# A nanobody against a TNase-like domain-containing protein

The target, from an Alphaproteobacteria bacterium: MRQGWAAWTAQAVALAAAAWVFVAPAPATAQEATVSGRARALQADQIVIGTQRISLWGIDAPDPDQDRECVASNRVFYGCYTNAKRALEILVDLGPVECKDTGQKNYVNFPYMTCTMGGIDIAEDLVKSGWAFAFRLQTDKYVAAEATAKAAKKGMWQDGIRYTLPWEWREMNGRPLLGP

The starting nanobody, numbered sequentially along the chain: QVQLVESGGGSVQAGGSLRLSCAASGRTSSNDDMAWFRQAPGKERENVAVILGDGGRTYYAESVKGRFTISRDNAKNTVYLQMNSLKPEDTAVYYCAAYVPEFIGGGGPEFKRYWGQGTQVTVSS

Predicted structure:
């Protein structure tokens, strides 16, 4: 008695039509996307929280590739990038960071955000310490902090430290102005 | 070459105060940034306070802000942590740290973090 029941039917077909019930999107209110958590410094003006890479809004710090061009009075390498990244590392090591998205993105689509740690504006603190410059293309928010750092000869404003501004260096080297 | 020696730890009842000291010697400078960290049993070491060399600017973790004060005496090359209004959760080994620039190879500076041996702080109810 041979039973060739091809009754293993492809009945899975009937469920495909119901697989995608679209939930209506939430109302589009003012979307200030926030990211919060422990951060690491990626570069002198960039952090990561979890998997989210973040550029600090309104400032520009030395790029890694220009570090060897930053020199002291006797042409000894000073390391503007190395010093600036450490200033960021010290600050974000103290506790959770909260960031608010500006809606602006850099060349590789990483978001620019305004970030605080313990109520301290991280970008402002870097500028006050002389380790980042106010990036006037984006905002005037940090110009006063920069003037204070320059008058007090903080960080890169110390006498005898020579460097190229990060946006000028990028232009001279064919790099994107908003770049990573 | 860089030595950090903590002192001032001990036992105190909740609400009490302690003052930790960290004497720095060797290849350190009053311009080096200094910090206090703590490590409670079973937890990761955490940064609680920093004092910068350039003008003595200070930063605090939220958990200690308003209760702890970091300061330095440059003449003695010593950093202090005044701990007021102590709580049982402040019980930990407290470590002093220094960030010292070092030049390696032909490259620019690298900062190396040096640690002391730690001092125990115990806060009882």
């Amino acid at each position: 008695m041979r039973q060739g029941w091809a009754a293993w039917t492809a009945q899975a077909v009937a469920l495909a039509a119901a697989a995608w019930v679209f939930v209506a999107p939430a109302p589009a209110t003012a979307q200030e996307a926030t990211v919060s958590g422990r951060a690491r410094a990626l570069q002198a003006d960039q952090i990561v929280i979890g998997t989210q890479r973040i550029s600090l809004w309104g400032i520009d710090a030395p790029d890694p590739d220009q570090d060897r061009e930053c020199v002291a009075s006797n042409r000894v390498f000073y390391g503007c990038y190395t010093n600036a990244k450490r200033a960021l590392e010290i600050l974000v090591d103290l506790g959770p960071v909260e960031c608010k998205d500006t809606g602006q993105k850099n060349y590789v689509n990483f978001p620019y955000m305004t970030c605080t740690m313990g109520g301290i504006d991280i970008a402002e603190d870097l500028v006050k310490s002389g380790w980042a410059f106010a990036f006037r293309l984006q905002t005037d928010k940090y110009v006063a902090a920069e003037a204070t750092a320059k008058a007090a000869k903080k960080g890169m404003w110390q006498d005898g430290i020579r460097y190229t501004l990060p946006w000028e260096w990028r232009e001279m080297n064919g790099r994107p102005l908003l770049g990573p | 070459q860089v030595q950090l020696v903590e002192s001032g730890g001990g036992s105190v009842q909740a609400g009490g105060s302690l003052r930790l000291s960290c004497a720095a010697s060797g290849r350190t400078s009053s311009n080096d940034d200094m910090a206090w960290f703590r490590q409670a049993p079973g937890k990761e070491r955490e940064n609680v306070a920093v004092i910068l060399g350039d003008g003595g600017r200070t930063y605090y973790a939220e958990s200690v802000k308003g209760r702890f004060t970091i300061s330095r005496d440059n003449a003695k090359n010593t950093v202090y942590l005044q701990m007021n209004s102590l709580k049982p959760e402040d019980t930990a080994v407290y470590y002093c740290a220094a960030y010292v620039p070092e030049f390696i190879g032909g490259g620019g500076p690298e900062f190396k973090r040096y640690w002391g041996q730690g001092t125990q702080v115990t806060v009882s109810s």

All structures and binding outcomes here come from prediction, not measurement.

Design 1. D33A/D54I replaces the binder's Asp33 in CDR1, which forms a salt bridge with target Arg86 and rests against Ile90, and Asp54 in CDR2, which grazes target Lys154. This variant is predicted to bind far less avidly than the starting design. It cannot be placed reliably on the target. Losing the charge pair is a plausible cause, though neither swap is tested alone.

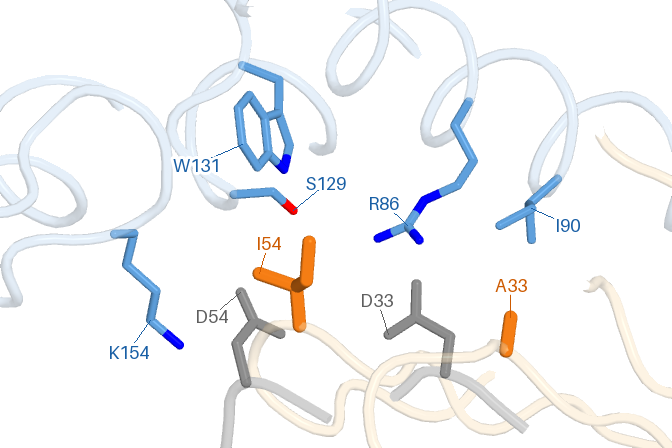
D33A/D54I near target Arg86, Ile90 and Lys154, with old side chains gray, new ones orange and target residues blue. Dashes in these pictures mark polar contacts in a single prediction; the discussion ignores those that don't recur across predictions.

Design 2. P101L changes a CDR3 proline with no consistent target contact. My prediction is that it strengthens binding, making this the running best. Leu101 only brushes target Thr82, while binder Tyr59 gains contact with Ile90. Removing proline's backbone constraint may let the loop settle better.

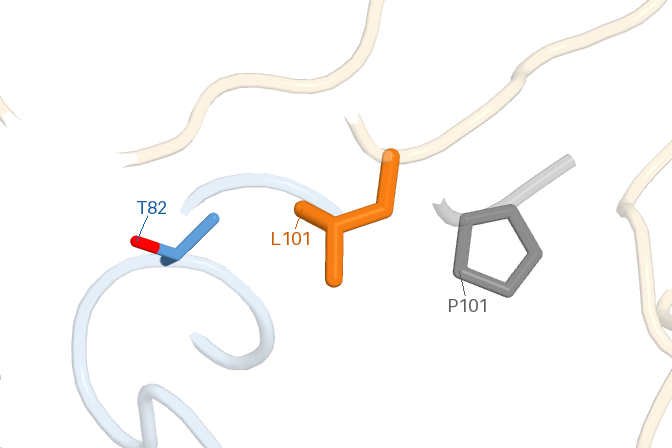
P101L beside target Thr82.

Design 3. G107Y/G108S replaces two CDR3 glycines, of which only Gly108 touches the target, lightly, at Arg68. The predicted outcome against the running best is a gain, and both swaps carry forward. Tyr107 lies against target Arg68 and Phe77, and Ser108 hydrogen-bonds to Arg68. Binder Pro109 picks up Gly79 and Thr82, while Arg57 loses a hydrogen bond to Ser129. Side chains probably add useful surface here and steady a flexible loop.

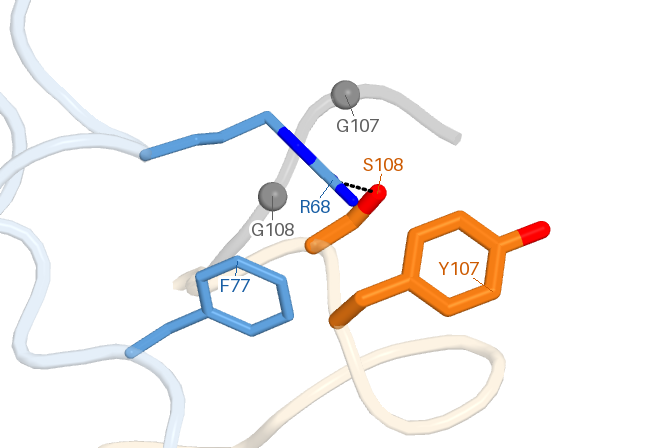
G107Y/G108S near target Arg68 and Phe77, with the old binder laid onto the new pose.

Design 4. D33I/S108F alters binder Asp33, now only skimming target Arg86 and Ile90, and Ser108, the hydrogen-bond partner of Arg68. With these installed, the binder is expected to be far inferior. No dependable binding mode emerges. Both swaps put hydrophobic bulk where a small polar group faced an arginine, and either could be responsible.

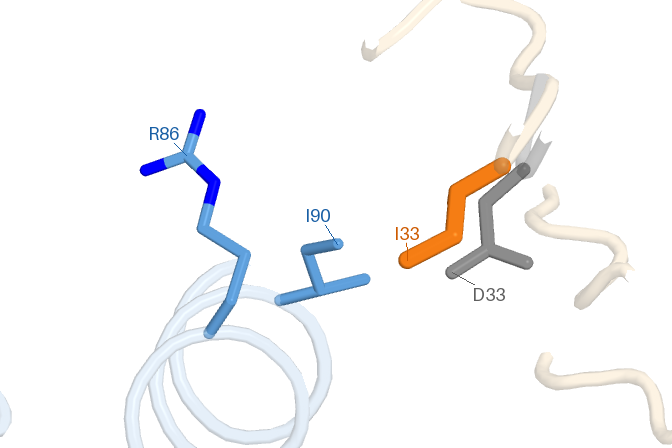
D33I near target Arg86 and Ile90.

Design 5. L52I/G106P/P109A changes binder Leu52 in CDR2, which grazes target Ile90, Gly106, which has no stable contact, and Pro109, which sits against Gly79 and Thr82. The variant is predicted to bind more avidly and becomes the running best. Ile52 packs against Ile90, Pro106 brushes Phe77, and Ala109 brushes Phe77 and Thr82. Closer packing or a better CDR3 shape could explain it, but the credit cannot be divided.

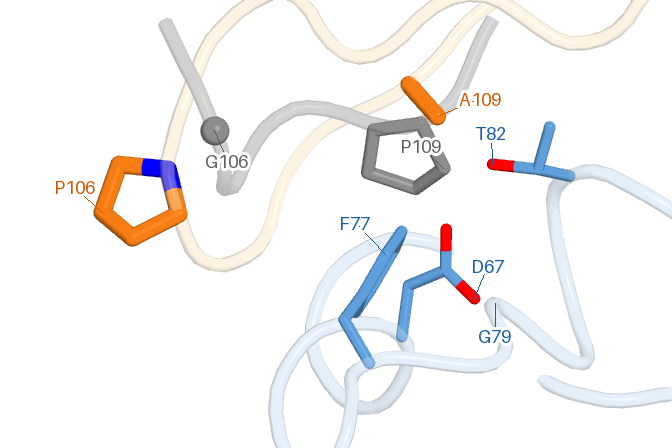
G106P and P109A near target Phe77, Gly79 and Thr82.

Design 6. V50P/Y59F/P106A changes CDR2's Val50, which contacts target Ile90 and Leu94, and Tyr59, which covers Ile90, Leu91, Leu94 and Asp125 and hydrogen-bonds to that aspartate. It also replaces Pro106, at the edge of Phe77. I expect this to weaken binding greatly. Pro50 and Ala106 keep the old contacts, and binder Asp33 pairs with Arg86 again, but Phe59 loses the hydrogen bond and trades Ile90 for Ile120. The missing hydroxyl may matter, as may a proline disturbing the strand at position 50.

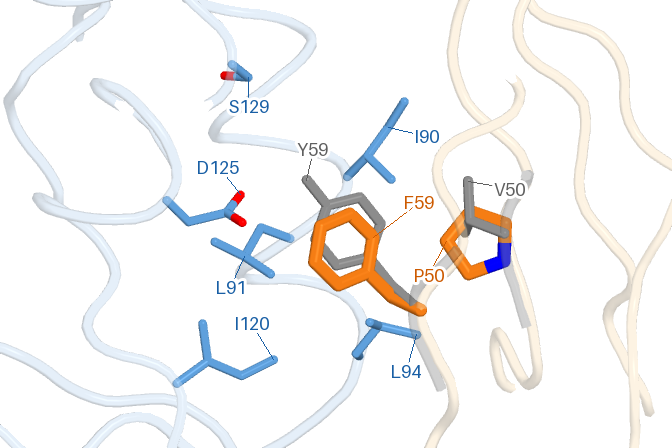
V50P and Y59F among target Ile90, Leu91, Leu94 and Asp125.

Design 7. I52M/S108L replaces binder Ile52, against target Ile90, and Ser108, which now only brushes Phe77. The computed outcome is a loss. Both new residues keep those contacts, but binder Tyr59 leaves Ile90 and Tyr99 shifts from Arg86 to Ile90. The larger side chains may unsettle the packing, despite an Asp33–Arg86 salt bridge.

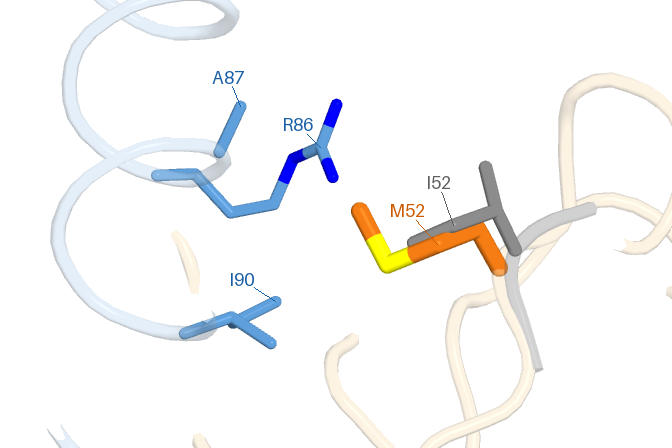
I52M near target Arg86, Ala87 and Ile90.

Design 8. R57N removes the CDR2 arginine that forms a salt bridge with target Asp125. The result is predicted to be an equivalent binder, and the swap is not kept. Asn57 finds no lasting partner, so the bridge appears dispensable, perhaps because nearby target Lys128 offsets the attraction.

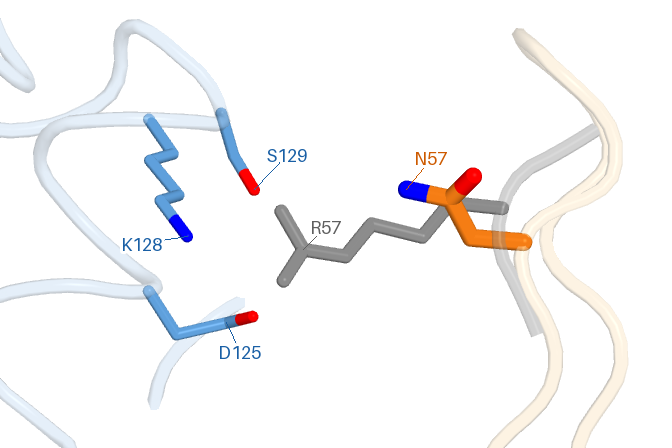
R57N near target Asp125, Lys128 and Ser129.

Design 9. Y59F/Y99I/P106S changes binder Tyr59, the hydrogen-bond partner of target Asp125, CDR3's Tyr99, which lies against Arg86, and Pro106, beside Phe77. This variant is predicted to bind less avidly than the running best. Phe59 keeps its hydrophobic partners but loses Asp125, while Ile99 and Ser106 retain the old contacts. Binder Val50 leaves Ile90, Tyr107 leaves Phe77, and Arg113 approaches the like-charged Arg86. As in design 6, the hydroxyl and Pro106 go together, so either may matter.

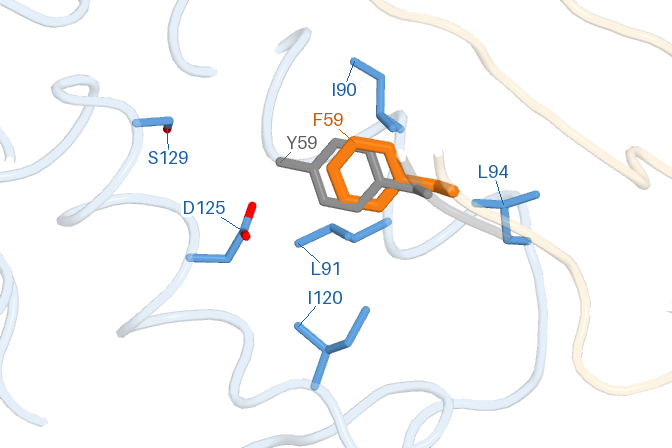
Y59F near target Ile90, Leu91, Leu94 and Asp125.

Design 10. V50K/R57G/F103Y changes binder Val50, on target Ile90 and Leu94, Arg57, paired with Asp125, and CDR3's Phe103, against Phe77. My prediction is that binding weakens sharply. The model finds no convincing placement. I suspect the lysine most, since it puts a charge against a hydrophobic patch, but it is not isolated.

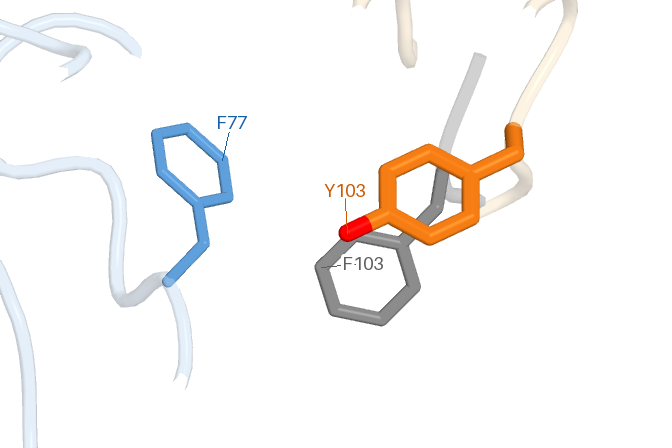
F103Y near target Phe77, with the variant laid onto the earlier design's pose.

Design 11. I52P replaces the binder isoleucine resting on target Ile90. The predicted outcome is a wash, so the running best stands. Pro52 makes no consistent contact, and binder Asp33 regains its bridge to Arg86. Either that compensates or the contact at position 52 contributes little.

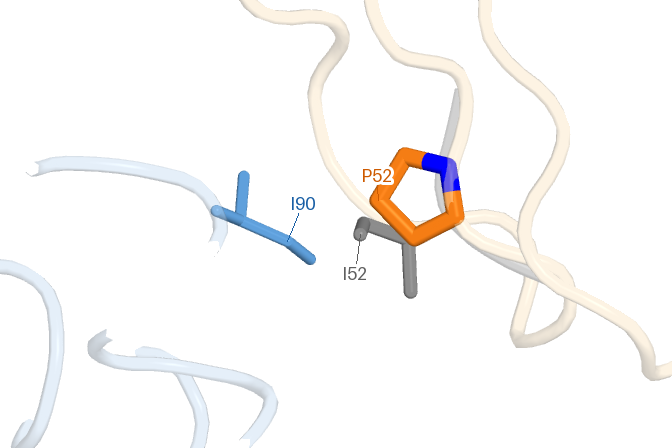
I52P beside target Ile90.

Design 12. D32S/R57I/S108T changes CDR1's Asp32, which has no regular target contact, Arg57, paired with Asp125, and Ser108, grazing Phe77. With these installed, the binder is expected to be inferior. Ile57 just reaches target Lys154, and Ser32 and Thr108 engage nothing steadily. Binder Arg113 gains a salt bridge to Asp93, but Tyr107 loses Phe77. Given design 8, a disturbed CDR3 seems a likelier cause than the lost Asp125 bridge.

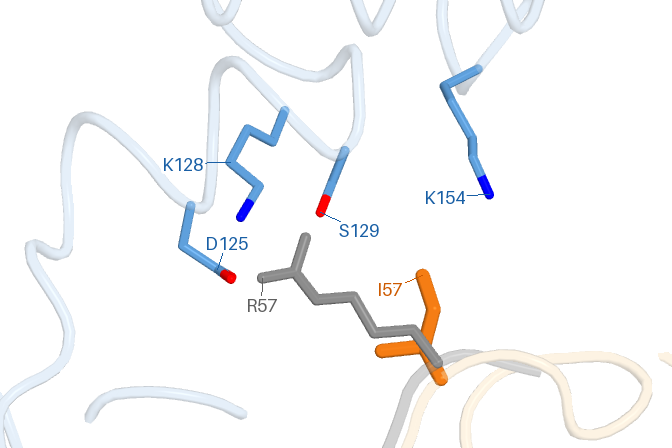
R57I near target Asp125, Lys128 and Lys154.

Design 13. R57W/L101I/F111Y changes binder Arg57, paired with target Asp125, Leu101, brushing Thr82, and CDR3's Phe111, seated on the helix at Thr82, Asn83 and Arg86. The variant is expected to bind far less avidly. There is no trustworthy complex to inspect. The added hydroxyl at 111 or the bulky tryptophan might not fit, but the cause stays open.

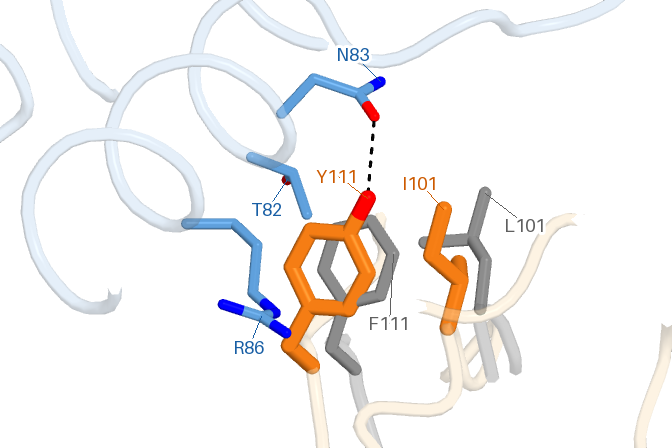
L101I and F111Y near target Thr82, Asn83 and Arg86.

Design 14. I52V/A109L/R113K changes binder Ile52, on target Ile90, Ala109, lightly against Phe77 and Thr82, and CDR3's Arg113, grazing Asp93. I expect binding to weaken considerably. Leu109 presses against target Phe77 and Tyr78, while Val52 and Lys113 lose contact. The binder also gives up the hydrogen bond from framework Asn47 to Asp93, Tyr59's contact with Ile90 and Tyr99's with Arg86. The larger leucine may lever the binder off the helix.

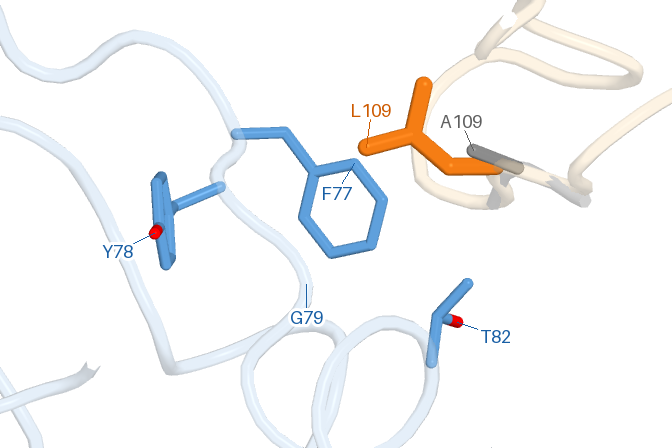
A109L near target Phe77, Tyr78 and Thr82.

Design 15. I52V/F103I trims binder Ile52, on target Ile90, and replaces Phe103, on Phe77. The computed outcome is little change, and neither swap is kept. Val52 still grazes Ile90, and Ile103 maintains the Phe77 contact, so a ring seems unnecessary there. Valine's tolerance here points to the other swaps in design 14.

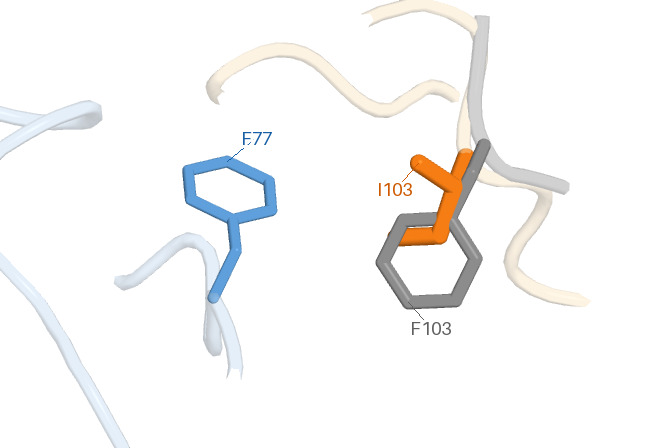
F103I beside target Phe77.

Design 16. Y99D replaces the binder tyrosine lying against target Arg86. This is predicted to be an equivalent binder and is not carried forward. Asp99 keeps the contact and adds a salt bridge, but binder Arg113 also draws near Arg86. That repulsion, or the cost of stripping water from the charges, may cancel the benefit.

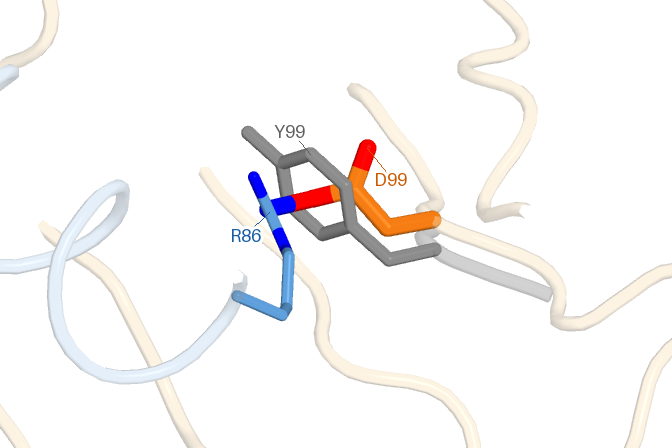
Y99D beside target Arg86.

Design 17. F103S removes the binder ring that meets target Phe77. The variant is predicted to bind about as well as the running best, which stays unchanged. Ser103 has no steady contact, suggesting that this position contributes little, perhaps because Tyr107 also covers Phe77.

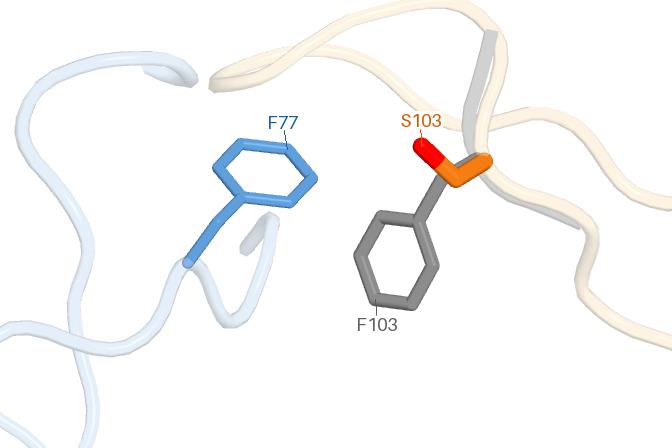
F103S near target Phe77.

The best overall is design 5, carrying L52I/P101L/G106P/G107Y/G108S/P109A. It has a confidently modelled interface and is predicted to bind far better than the starting nanobody.

Its sequence: QVQLVESGGGSVQAGGSLRLSCAASGRTSSNDDMAWFRQAPGKERENVAVIIGDGGRTYYAESVKGRFTISRDNAKNTVYLQMNSLKPEDTAVYYCAAYVLEFIGPYSAEFKRYWGQGTQVTVSS

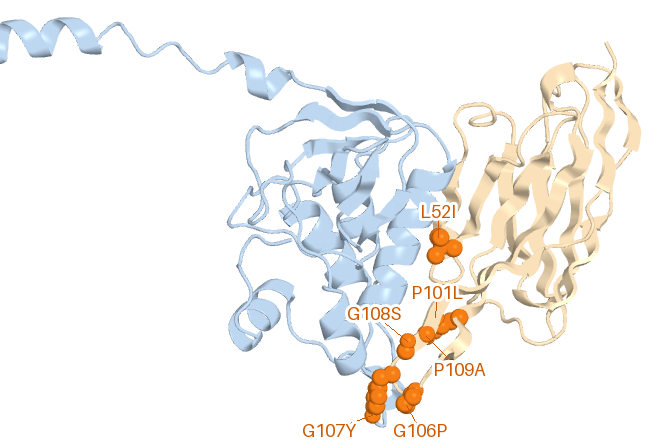
The final complex, with the target pale blue, the binder pale orange and side chains that differ from the start as orange spheres.

The predictions favor a binder that covers the target's helical Ile90, Leu91 and Leu94 with Val50 and Tyr59, keeping the tyrosine hydroxyl for Asp125. Binder Phe111 sits on Thr82, Asn83 and Arg86, with Asp33 nearby on Ile90. Framework Asn47 and Lys65 hydrogen-bond to target Asp93 and the Gly118 backbone. In CDR3, the favored arrangement is leucine at 101, proline at 106, an aromatic at 107 against target Arg68 and Phe77, and small residues at 108 and 109. Apart from Leu101, these preferences rest on contacts or combined swaps.

Binder positions 52, 57, 99 and 103 each accept a very different side chain, and an extra salt bridge brings no predicted gain in itself. The changes to avoid, all seen only in combinations, are removing Asp33 or the Tyr59 hydroxyl, putting charge or proline at 50, and adding bulk at 108, 109 or 111.